A helical minibinder against a basic, ridged face of a DUF3006 domain-containing protein

The site treated here poses a mixed chemical problem: greasy side chains lie among many lysines and arginines, while a few acidic residues sit at the edges. A binder must cover the greasy part, answer the positive charge, and still place some positive charge of its own against the acids. The target is a DUF3006 domain-containing protein from Geomicrobium, and the sequence used may be one domain of it.

Target sequence: MITERAVLDRIEDGIAVLLVGKNEQEYHVKENELPQGASDGVVLDVQITNDQIVDIAINHEETADQKARISAKMNQLKKKKRWKVLIKKDRQI

The nonpolar surface comes mainly from target residues Ile70, Met74, Leu77, Trp83, Leu86 and Ile87. Around them stand Lys67, Lys73, Lys78, Lys80, Arg82 and Arg91, with Asp9, Glu24, Asp40 and Asp90 as the acidic spots. The binder was a 77-residue minibinder of three helices.

Starting binder sequence: SDDDDRRRRLRRLYILIILLRLLVADGGSLQDVRVYFYIVRSEFTNEGDFRYFKREFERIMRALRRALRRRRRRRRQ

The predicted pose of the binder on its target:
């Protein structure tokens, strides 16, 4: 039994596609196997046995941590030269 | 004025799209990019802007997914 972190990527035709682990392996589960609130941009803990997901739960601490990490990354990216070029272009009408 | 408000809204839309592209260019994973979508989703107050952003996001996401699959195949060789 292996526990991995996952993110819900999309739902297509009642099938949820999860991005699992650092390799971002795609796993498919039925939409009704998702915990309530899974589509609200949460980090999931998945338990895998024999290469199949057997349990899914929301990881609230990792959800907050992941959002904080991405928000911090966005702030760092705003300091790049390309951002400043966009601001100047927006002023030139 | 209404024209100033529209300009600020469109500038914010462009900023969110550029930040998405920079995240991808900086080596963001599929998970990182999907989490970015969830973070910015709540910031939209105009449905047309959100629909435009979502369309661009999914296009970029598909391209990233393909690029990472190609990278993984090359490593296994």
């Amino acid at each position: 039994m292996i526990t991995e972190r996952a993110v819900l990527d999309r739902i297509e035709d009642g099938i949820a596609v999860l991005l699992v682990g650092k390799n971002e392996q795609e796993y498919h589960v039925k939409e009704n196997e998702l915990p309530q609130g899974a589509s609200d941009g949460v980090v999931l803990d998945v338990q895998i046995t024999n290469d199949q997901i057997v349990d899914i739960a929301i990881n609230h601490e990792e959800t907050a941590d992941q959002k904080a990490r991405i928000s911090a990354k966005m702030n760092q990216l705003k300091k790049k030269k390309r951002w400043k070029v966009l601001i100047k272009k927006d002023r030139q009408i | 004025s209404d024209d100033d408000d529209r300009r600020r809204r469109l500038r914010r839309l462009y900023i969110l799209i550029i930040l998405l592209r920079l995240l991808v260019a900086d080596g963001g994973s599929l998970q990182d990019v999907r989490v970015y979508f969830y973070i910015v989703r709540s910031e939209f107050t105009n449905e047309g802007d959100f629909r435009y952003f979502k369309r661009e996001f999914e296009r970029i996401m598909r391209a990233l997914r393909r690029a990472l699959r190609r990278r993984r195949r090359r490593r296994r060789q």

In the starting design, helix 1 lay along the target's Trp83, Met74 and Leu77, helix 2 crossed Ile70 and the strand residues Val7 and Leu19, and helix 3 offered arginines to Asp9 and Glu26. Every structure and every effect described below was computed, by judging the interface of predicted complexes, and none was measured.

The first variant combined Arg11 to Ala, Asp26 to Ser and Tyr36 to His, and its predicted binding was far weaker than that of the running best, here the starting design. Asp26, on helix 1, had paired with the target's Lys73 and Lys80 and packed against Lys73 and Leu77; Ser26 kept no steady contact. On helix 2, His36 held Ile70 but lost Met74, and Arg11 gave up only a glancing touch on Ile87. The binder also shifted, and its Ile15 left Trp83. Loss of the negative charge facing two lysines is a likely contributor, though the three mutations cannot be separated. None was kept.

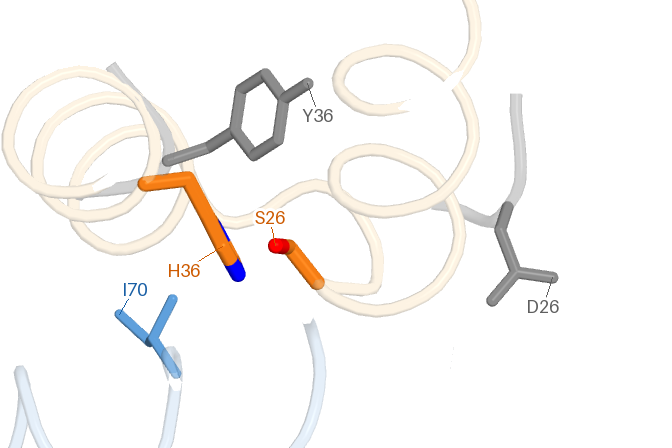
Close-up of Asp26 to Ser and Tyr36 to His, with the old binder laid onto the new pose, the old side chains in gray, the new in orange and target residue Ile70 in blue. In every panel, a dashed line is a polar contact in that particular model; the discussion ignores those that don't recur across predictions.

The Gln31 to Asp variant was scored next; the predicted verdict was strongly detrimental. Gln31, on helix 2, had packed against the target's Val7, Leu19 and Glu24, and its side chain had hydrogen-bonded to the backbone of Leu19 and Gly21. Asp31 held none of this, and neighboring Ser29 and Leu30 lost their hydrogen bonds to Glu24. A new acid placed near Glu24 was probably repelled. The running best was unchanged.

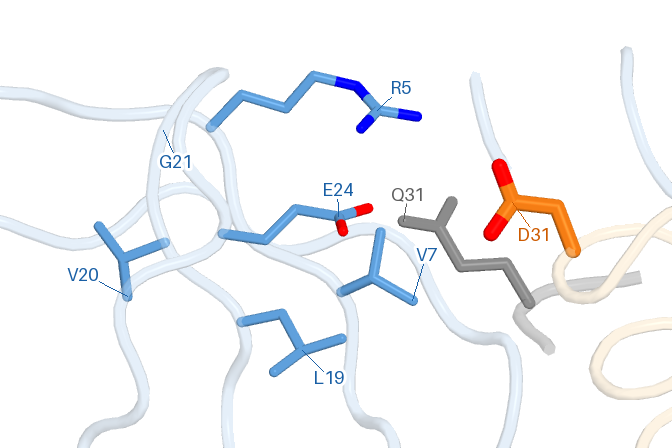
Close-up of Gln31 to Asp, with target residues Arg5, Val7, Leu19, Val20, Gly21 and Glu24.

With Leu19 to Phe, Gln31 to Val and Ile39 to Ala, the predicted affinity of the binder for the target fell sharply. In the running best, the binder's Leu19 packed on Lys78 and Trp83, Gln31 made the contacts just described, and Ile39, on helix 2, packed on Lys67 and Ile70. The prediction did not settle on a dependable placement for the variant, so its new contacts cannot be read. Valine cannot replace the side-chain hydrogen bonds of Gln31, and alanine is smaller than isoleucine, but the share of each mutation is unknown. All three were dropped.

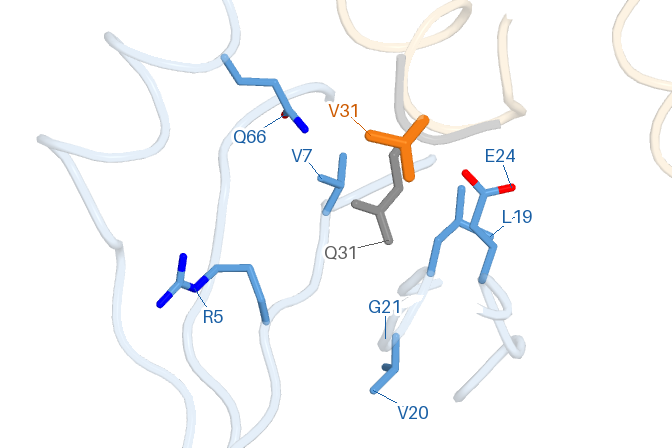
Close-up of Gln31 to Val, with target residues Arg5, Val7, Leu19, Val20, Gly21, Glu24 and Gln66.

The Leu23 to Glu mutant was expected to bind the target far less avidly than the running best. Leu23, on helix 1, had packed on Met74, and the variant gave no trustworthy pose from which to read a replacement contact. The likely reason is that a charged side chain is a poor partner for the nonpolar Met74, even with lysines nearby. Leu23 was retained.

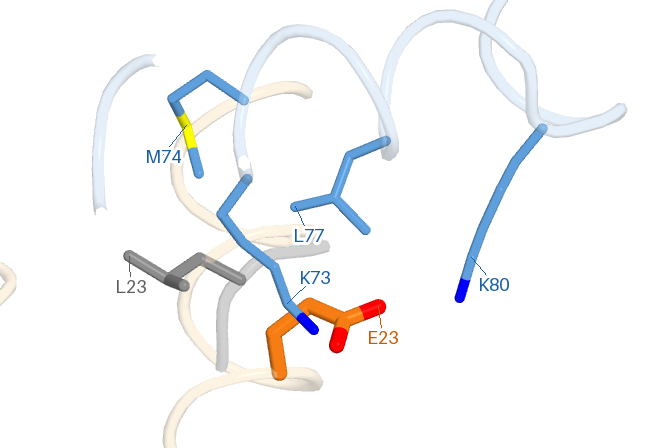
Close-up of Leu23 to Glu, laid onto the earlier design's pose, with target residues Lys73, Met74, Leu77 and Lys80.

The Arg65 to Tyr variant was built from the running best. Toward the target, it was predicted to be much the weaker binder. Arg65, on helix 3, had formed salt bridges with the target's Asp9 and Glu26, despite lying near the like-charged Arg10. Tyr65 hydrogen-bonded to Glu26 and packed on it, but did not reach Asp9, and the contacts of Ser29 and Leu30 with Glu24 disappeared. A neutral side chain probably could not make up for the lost positive charge. The mutation was not carried forward.

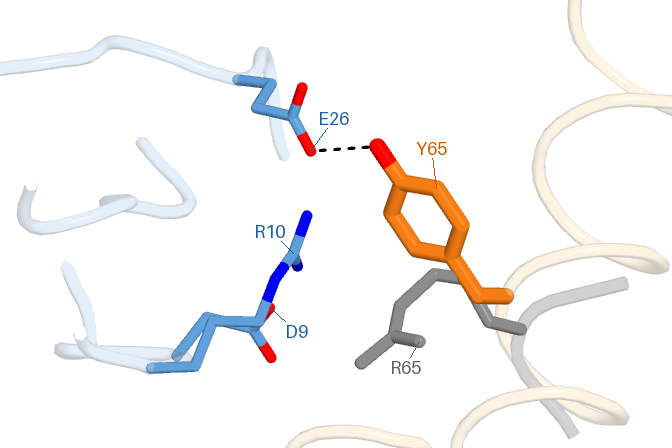
Close-up of Arg65 to Tyr, with target residues Asp9, Arg10 and Glu26.

The next variant carried Asp26 to Gln, Ser29 to Asp and Arg34 to Asn, and its predicted binding was far weaker than that of the running best. Asp26 had paired with Lys73 and Lys80, Ser29, in the loop after helix 1, had hydrogen-bonded to Glu24, and Arg34, on helix 2, had formed a salt bridge with Asp9. No reliable pose emerged to show what followed. All three mutations worked against the local charge pattern, which may explain the loss without assigning it to any one of them. The running best stood.

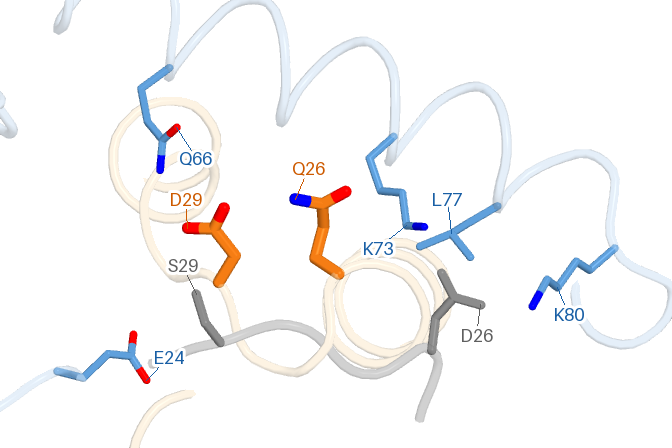
Close-up of Asp26 to Gln and Ser29 to Asp, laid onto the earlier design's pose, with target residues Glu24, Gln66, Lys73, Leu77 and Lys80.

Asp26 to Glu was then scored; the predicted verdict was beneficial. Glu26 packed on Leu77 and Lys80, although the direct salt bridges of Asp26 were no longer seen. Elsewhere on the binder, Leu19 reached Met74, Leu23 reached Lys73, and Asp32 formed a salt bridge with Lys73, while Ser29 and Leu30 lost contacts with Glu24 and the target's Leu19. The longer side chain kept its negative charge in a basic area, which probably suited the site, though the gain seems to have come partly through neighbors. Glu26 was carried forward into the new running best.

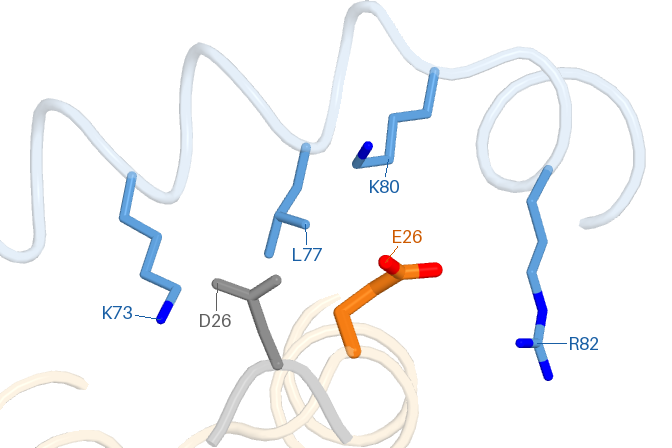
Close-up of Asp26 to Glu, with target residues Lys73, Leu77, Lys80 and Arg82.

With Tyr14 to Arg, Ile15 to Glu and Ile18 to Leu, all on helix 1, the predicted affinity of the binder for the target rose. Tyr14 had packed on Asp90; Arg14 still did, and added a salt bridge. Ile15 had packed on Trp83, whereas Glu15 packed on Ile87 and paired with Arg91. Leu18 kept Trp83 and exchanged Leu86 for Asp90. Glu26 also gained a salt bridge with Arg82, while Val35 lost Lys67. Opposite charges at positions 14 and 15 plausibly helped, but the mutations were not tested singly. All three joined Glu26 in the running best.

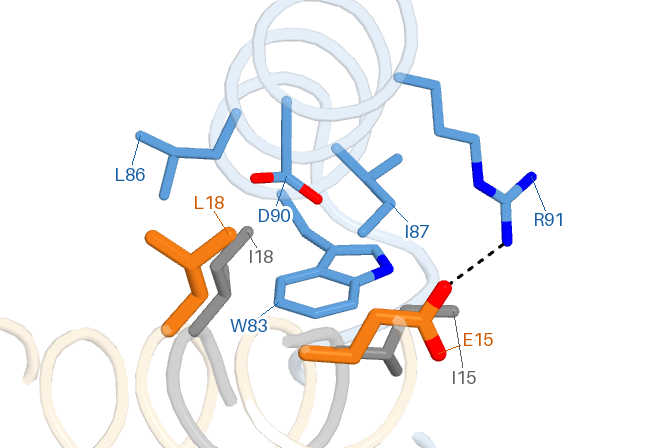
Close-up of Ile18 to Leu and Ile15 to Glu, with target residues Trp83, Leu86, Ile87, Asp90 and Arg91.

The Val35 to Thr mutant was expected to bind the target less avidly than the running best. Val35, on helix 2, had packed on Gly41, Gln66 and Ile70. Thr35 kept Gln66 and Ile70, added Lys67 and a hydrogen bond to Gln66, but lost Gly41. Nearby, Phe37 left Asp40, and Tyr38 exchanged Val42 and Thr63 for Asp40 and Gly41. The more polar side chain was probably less at home against Ile70. Val35 was retained.

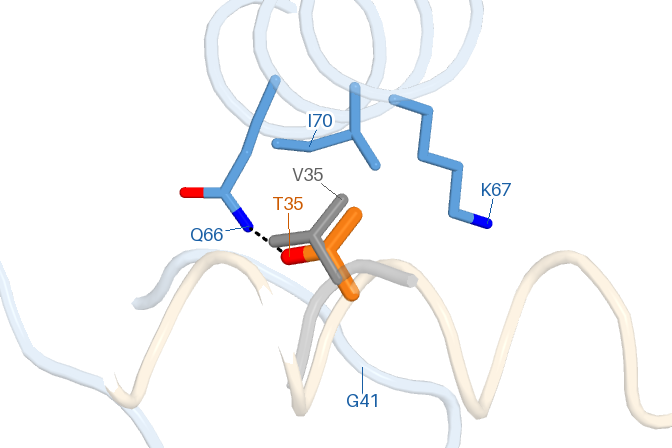
Close-up of Val35 to Thr, with target residues Gly41, Gln66, Lys67 and Ile70.

The Gln31 to Ala variant was built from the running best. Toward the target, it was predicted to be the weaker binder. By this stage Gln31 only grazed Val7, Gly41, Val43, Gln66 and Arg69. Ala31 packed on Val7, and its backbone hydrogen-bonded to Glu24; Ser29 and Leu30 also regained contacts there. Against this, Asp32 lost its salt bridge with the target's Arg69, Leu23 lost Lys73 and Val35 lost Gly41. The small side chain perhaps left the surrounding contacts less well supported. Gln31 stayed.

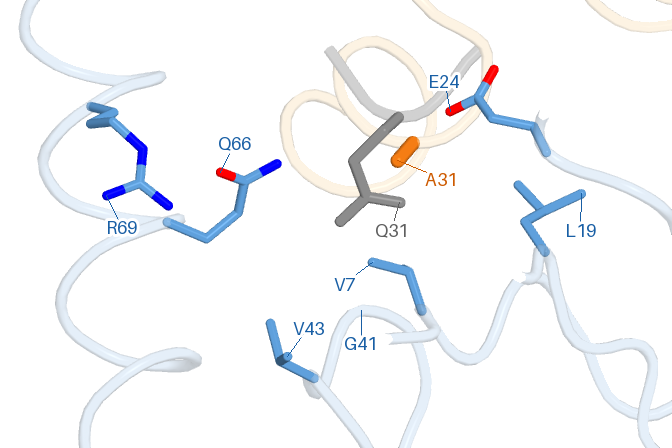
Close-up of Gln31 to Ala, with target residues Val7, Leu19, Glu24, Gly41, Val43, Gln66 and Arg69.

A variant with Val35 to Thr, Tyr38 to Asn and Leu68 to Gln followed, and its predicted binding was far weaker than that of the running best. Thr35 behaved much as it had alone. Tyr38, on helix 2, had packed on Val42, Thr63 and Lys67; Asn38 instead hydrogen-bonded to the backbone of Asp40. Gln68, on helix 3, gained hydrogen bonds to Glu24 and to the backbone of Asn23, where Leu68 had had no steady contact. These new polar contacts evidently did not offset the loss of packing in the prediction. No mutation was kept.

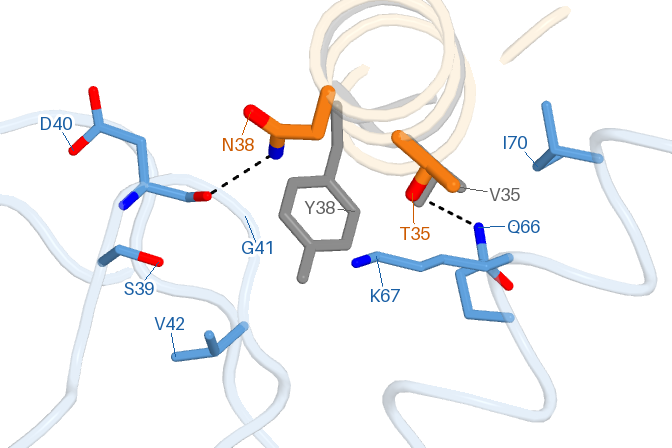
Close-up of Val35 to Thr and Tyr38 to Asn, with target residues Ser39, Asp40, Gly41, Val42, Gln66, Lys67 and Ile70.

Asp4 to Pro, Val33 to Leu and Arg72 to Leu were scored together; the predicted verdict was inconsequential. Positions 4 and 33 touched nothing steadily before or after. Arg72, on helix 3, had formed a salt bridge with Glu24, which Leu72 could not, and Phe57 lost its packing on Asp40. The contacts alone would suggest a loss, so they do not explain the result. The running best was left as it was.

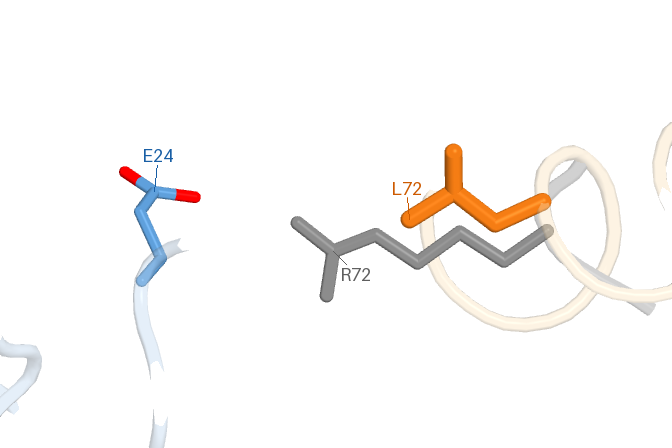
Close-up of Arg72 to Leu, with target residue Glu24.

With Tyr38 to Asn, Met61 to Arg and Leu68 to Gln, the predicted affinity of the binder for the target stayed about where it was. Asn38 gave up its packing on Val42 and Thr63 for hydrogen bonds to Ser39, Lys67 and the backbone of Asp40. Arg61, on helix 3, formed a salt bridge with Asp9, which Met61 had only grazed, but Arg65 lost its own contacts with Asp9. Gln68 hydrogen-bonded to Glu24. Gains and losses may simply have balanced. The mutations were not adopted.

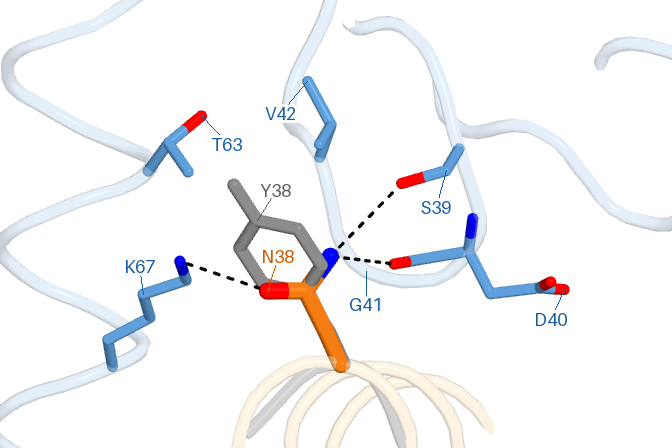
Close-up of Tyr38 to Asn, in the variant with Met61 to Arg and Leu68 to Gln, with target residues Ser39, Asp40, Gly41, Val42, Thr63 and Lys67.

The mutant with Tyr38 to Asn alone was expected to bind the target less avidly than the running best. Asn38 again replaced packing on Val42, Thr63 and Lys67, this time with only a hydrogen bond to the backbone of Asp40. Phe57 also left Asp40, and Arg65 lost its hydrogen bond to the backbone of Asp9. The loss of a large aromatic surface is the probable cause. Tyr38 was retained.

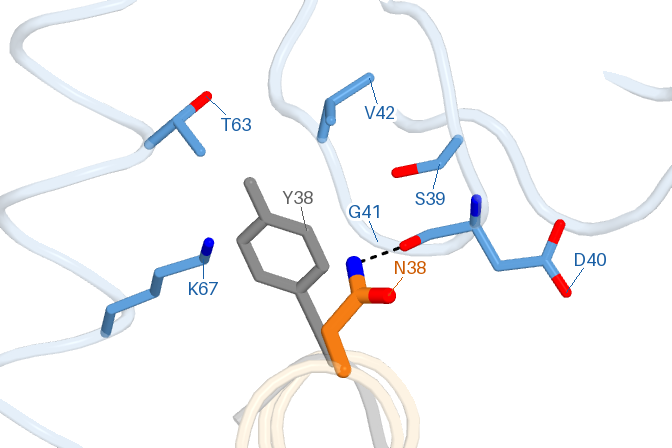
Close-up of Tyr38 to Asn as a single mutation, with target residues Ser39, Asp40, Gly41, Val42, Thr63 and Lys67.

The Val35 to Thr, Leu68 to Gln and Arg72 to Leu variant was built from the running best. Toward the target, it was predicted to be much the weaker binder. Thr35 packed on Gln66, Lys67 and Ile70 but now lacked the hydrogen bond to Gln66. Gln68 bonded to Glu24, while Leu72 gave up its salt bridge with the same residue. Phe37 and Phe57 both left Asp40, and Tyr38 left Thr63. Polarity at position 35 probably contributed, as part of a combined effect. The running best remained.

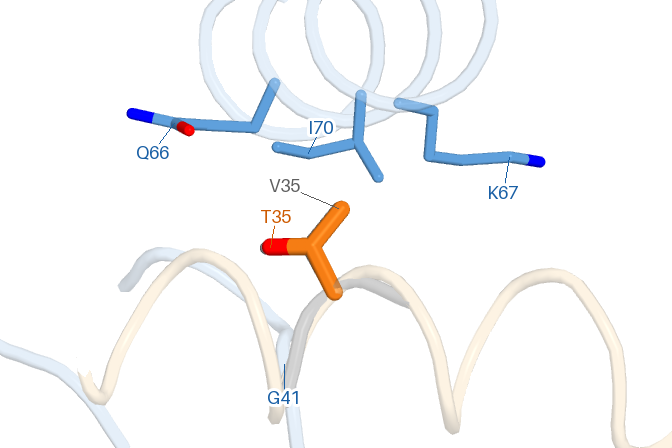
Close-up of Val35 to Thr, in the variant with Leu68 to Gln and Arg72 to Leu, with target residues Gly41, Gln66, Lys67 and Ile70.

Gln31 to Ala, Val35 to Thr and Ile39 to Leu were combined in another variant, and its predicted binding was weaker than that of the running best. Ala31 packed on Val7, Thr35 hydrogen-bonded to Gln66, and Leu39 kept the contacts of Ile39 with Lys67 and Ile70. Leu18 lost Trp83, Leu23 lost Lys73 and Phe37 lost Asp40. The first two mutations had each been unfavorable alone, so the outcome needs no special effect from Leu39. None was carried forward.

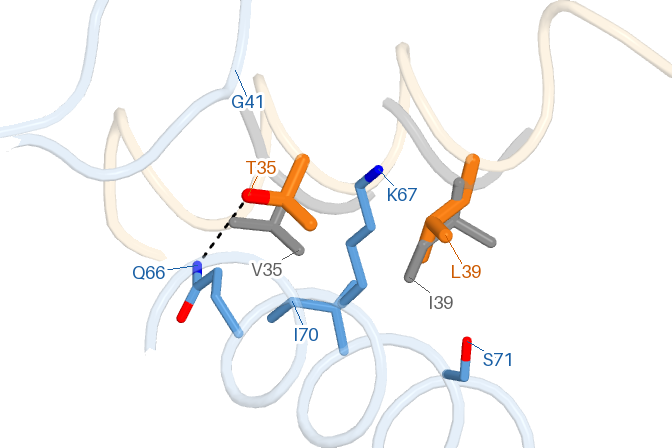
Close-up of Val35 to Thr and Ile39 to Leu, with target residues Gly41, Gln66, Lys67, Ile70 and Ser71.

Gln31 to Ala, Leu64 to Val and Arg72 to Leu were scored as a set; the predicted verdict was detrimental. Ala31 reproduced its earlier pattern: contacts near Glu24 were gained, while Asp32 lost Arg69 and Leu23 lost Lys73. Position 64, on helix 3, had no steady contact either way, and Leu72 exchanged its salt bridge with Glu24 for packing on Asn23. The result resembled that of Ala31 alone, which may account for most of it. The running best was unchanged.

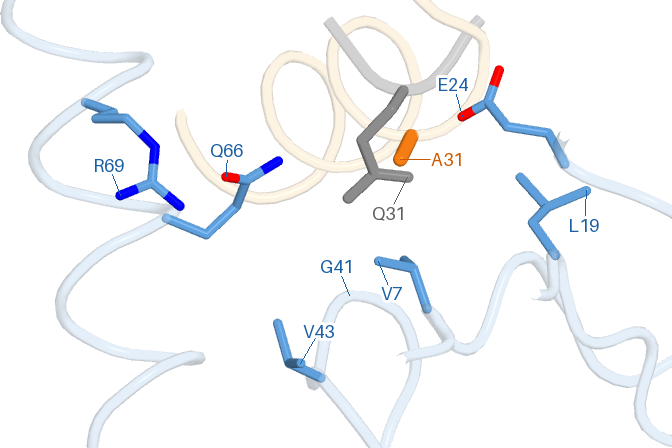
Close-up of Gln31 to Ala, in the variant with Leu64 to Val and Arg72 to Leu, with target residues Val7, Leu19, Glu24, Gly41, Val43, Gln66 and Arg69.

With Glu15 to Gln, Leu19 to Gln and Arg34 to Leu, the predicted affinity of the binder for the target fell sharply. Gln15 lost the salt bridge with Arg91 and only grazed Trp83 and Ile87. Gln19 kept Met74, Lys78 and Trp83 but lost Leu77. Leu34 packed on Val7 and Asp9 without the salt bridge to Asp9. Two charge pairs and a nonpolar side chain were thus removed together, a plausible cause that cannot be divided among them. All three mutations were rejected.

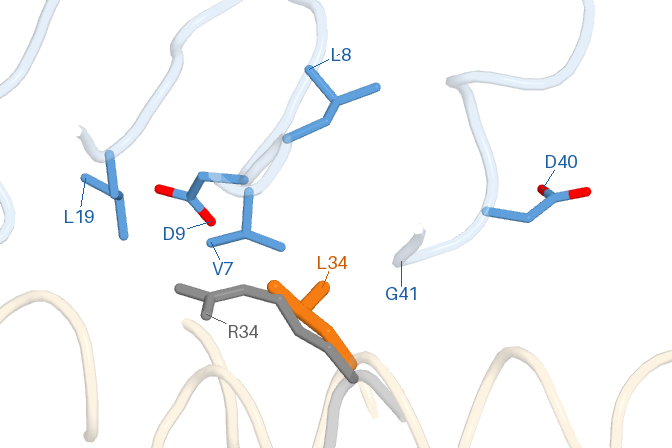
Close-up of Arg34 to Leu, with target residues Val7, Leu8, Asp9, Leu19, Asp40 and Gly41.

The Leu68 to Gln mutant was expected to bind the target about as the running best did. Leu68 had made no steady contact, and Gln68 merely brushed Glu24. A position at the rim of the interface probably has little to gain or lose from such a change. The mutation was not adopted.

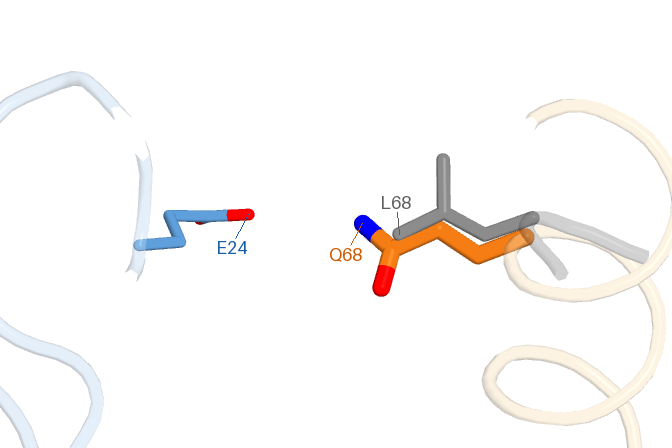
Close-up of Leu68 to Gln, with target residue Glu24.

The best design of the series therefore differed from the start at four positions, all on helix 1: Arg14, Glu15, Leu18 and Glu26. Its predicted binding was far stronger than that of the starting design, and its modelled interface was confident.

Final binder sequence: SDDDDRRRRLRRLRELILLLRLLVAEGGSLQDVRVYFYIVRSEFTNEGDFRYFKREFERIMRALRRALRRRRRRRRQ

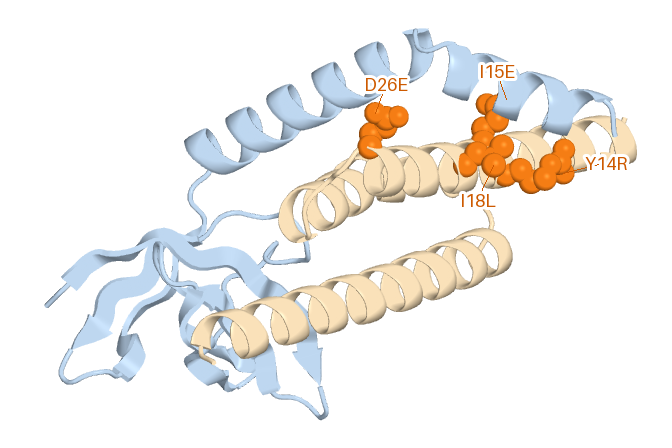
The whole final complex, with the target in pale blue, the binder in pale orange and the side chains that differ from the start as orange spheres.

Taken together, the predictions favored a binder whose helix 1 sets nonpolar side chains against the target's Trp83, Met74 and Leu77, with leucines at positions 18, 19, 22 and 23. Glutamate at position 23 was strongly disfavored. Around that core, the predictions favored charges opposite to the target's: glutamate at position 26 in the basic area around Lys80 and Arg82 and, with less certainty because they were tested only in combination, arginine at 14 toward Asp90 and glutamate at 15 toward Arg91. On helix 2, they favored a nonpolar valine at 35, an aromatic tyrosine at 38 and glutamine at 31, where alanine was worse and aspartate much worse. Isoleucine at 39 covered Ile70, and arginine at 34 paired with Asp9, but replacements at both were seen only alongside other mutations. On helix 3, arginine at 65 answered Asp9, and tyrosine was a poor substitute. Position 68 tolerated glutamine, and position 72 appeared tolerant in one combination. What the predictions advised against was removing negative charge beside the lysines, adding it near Glu24, and trading packing for isolated hydrogen bonds. Whether any of these designs binds in reality remains unknown.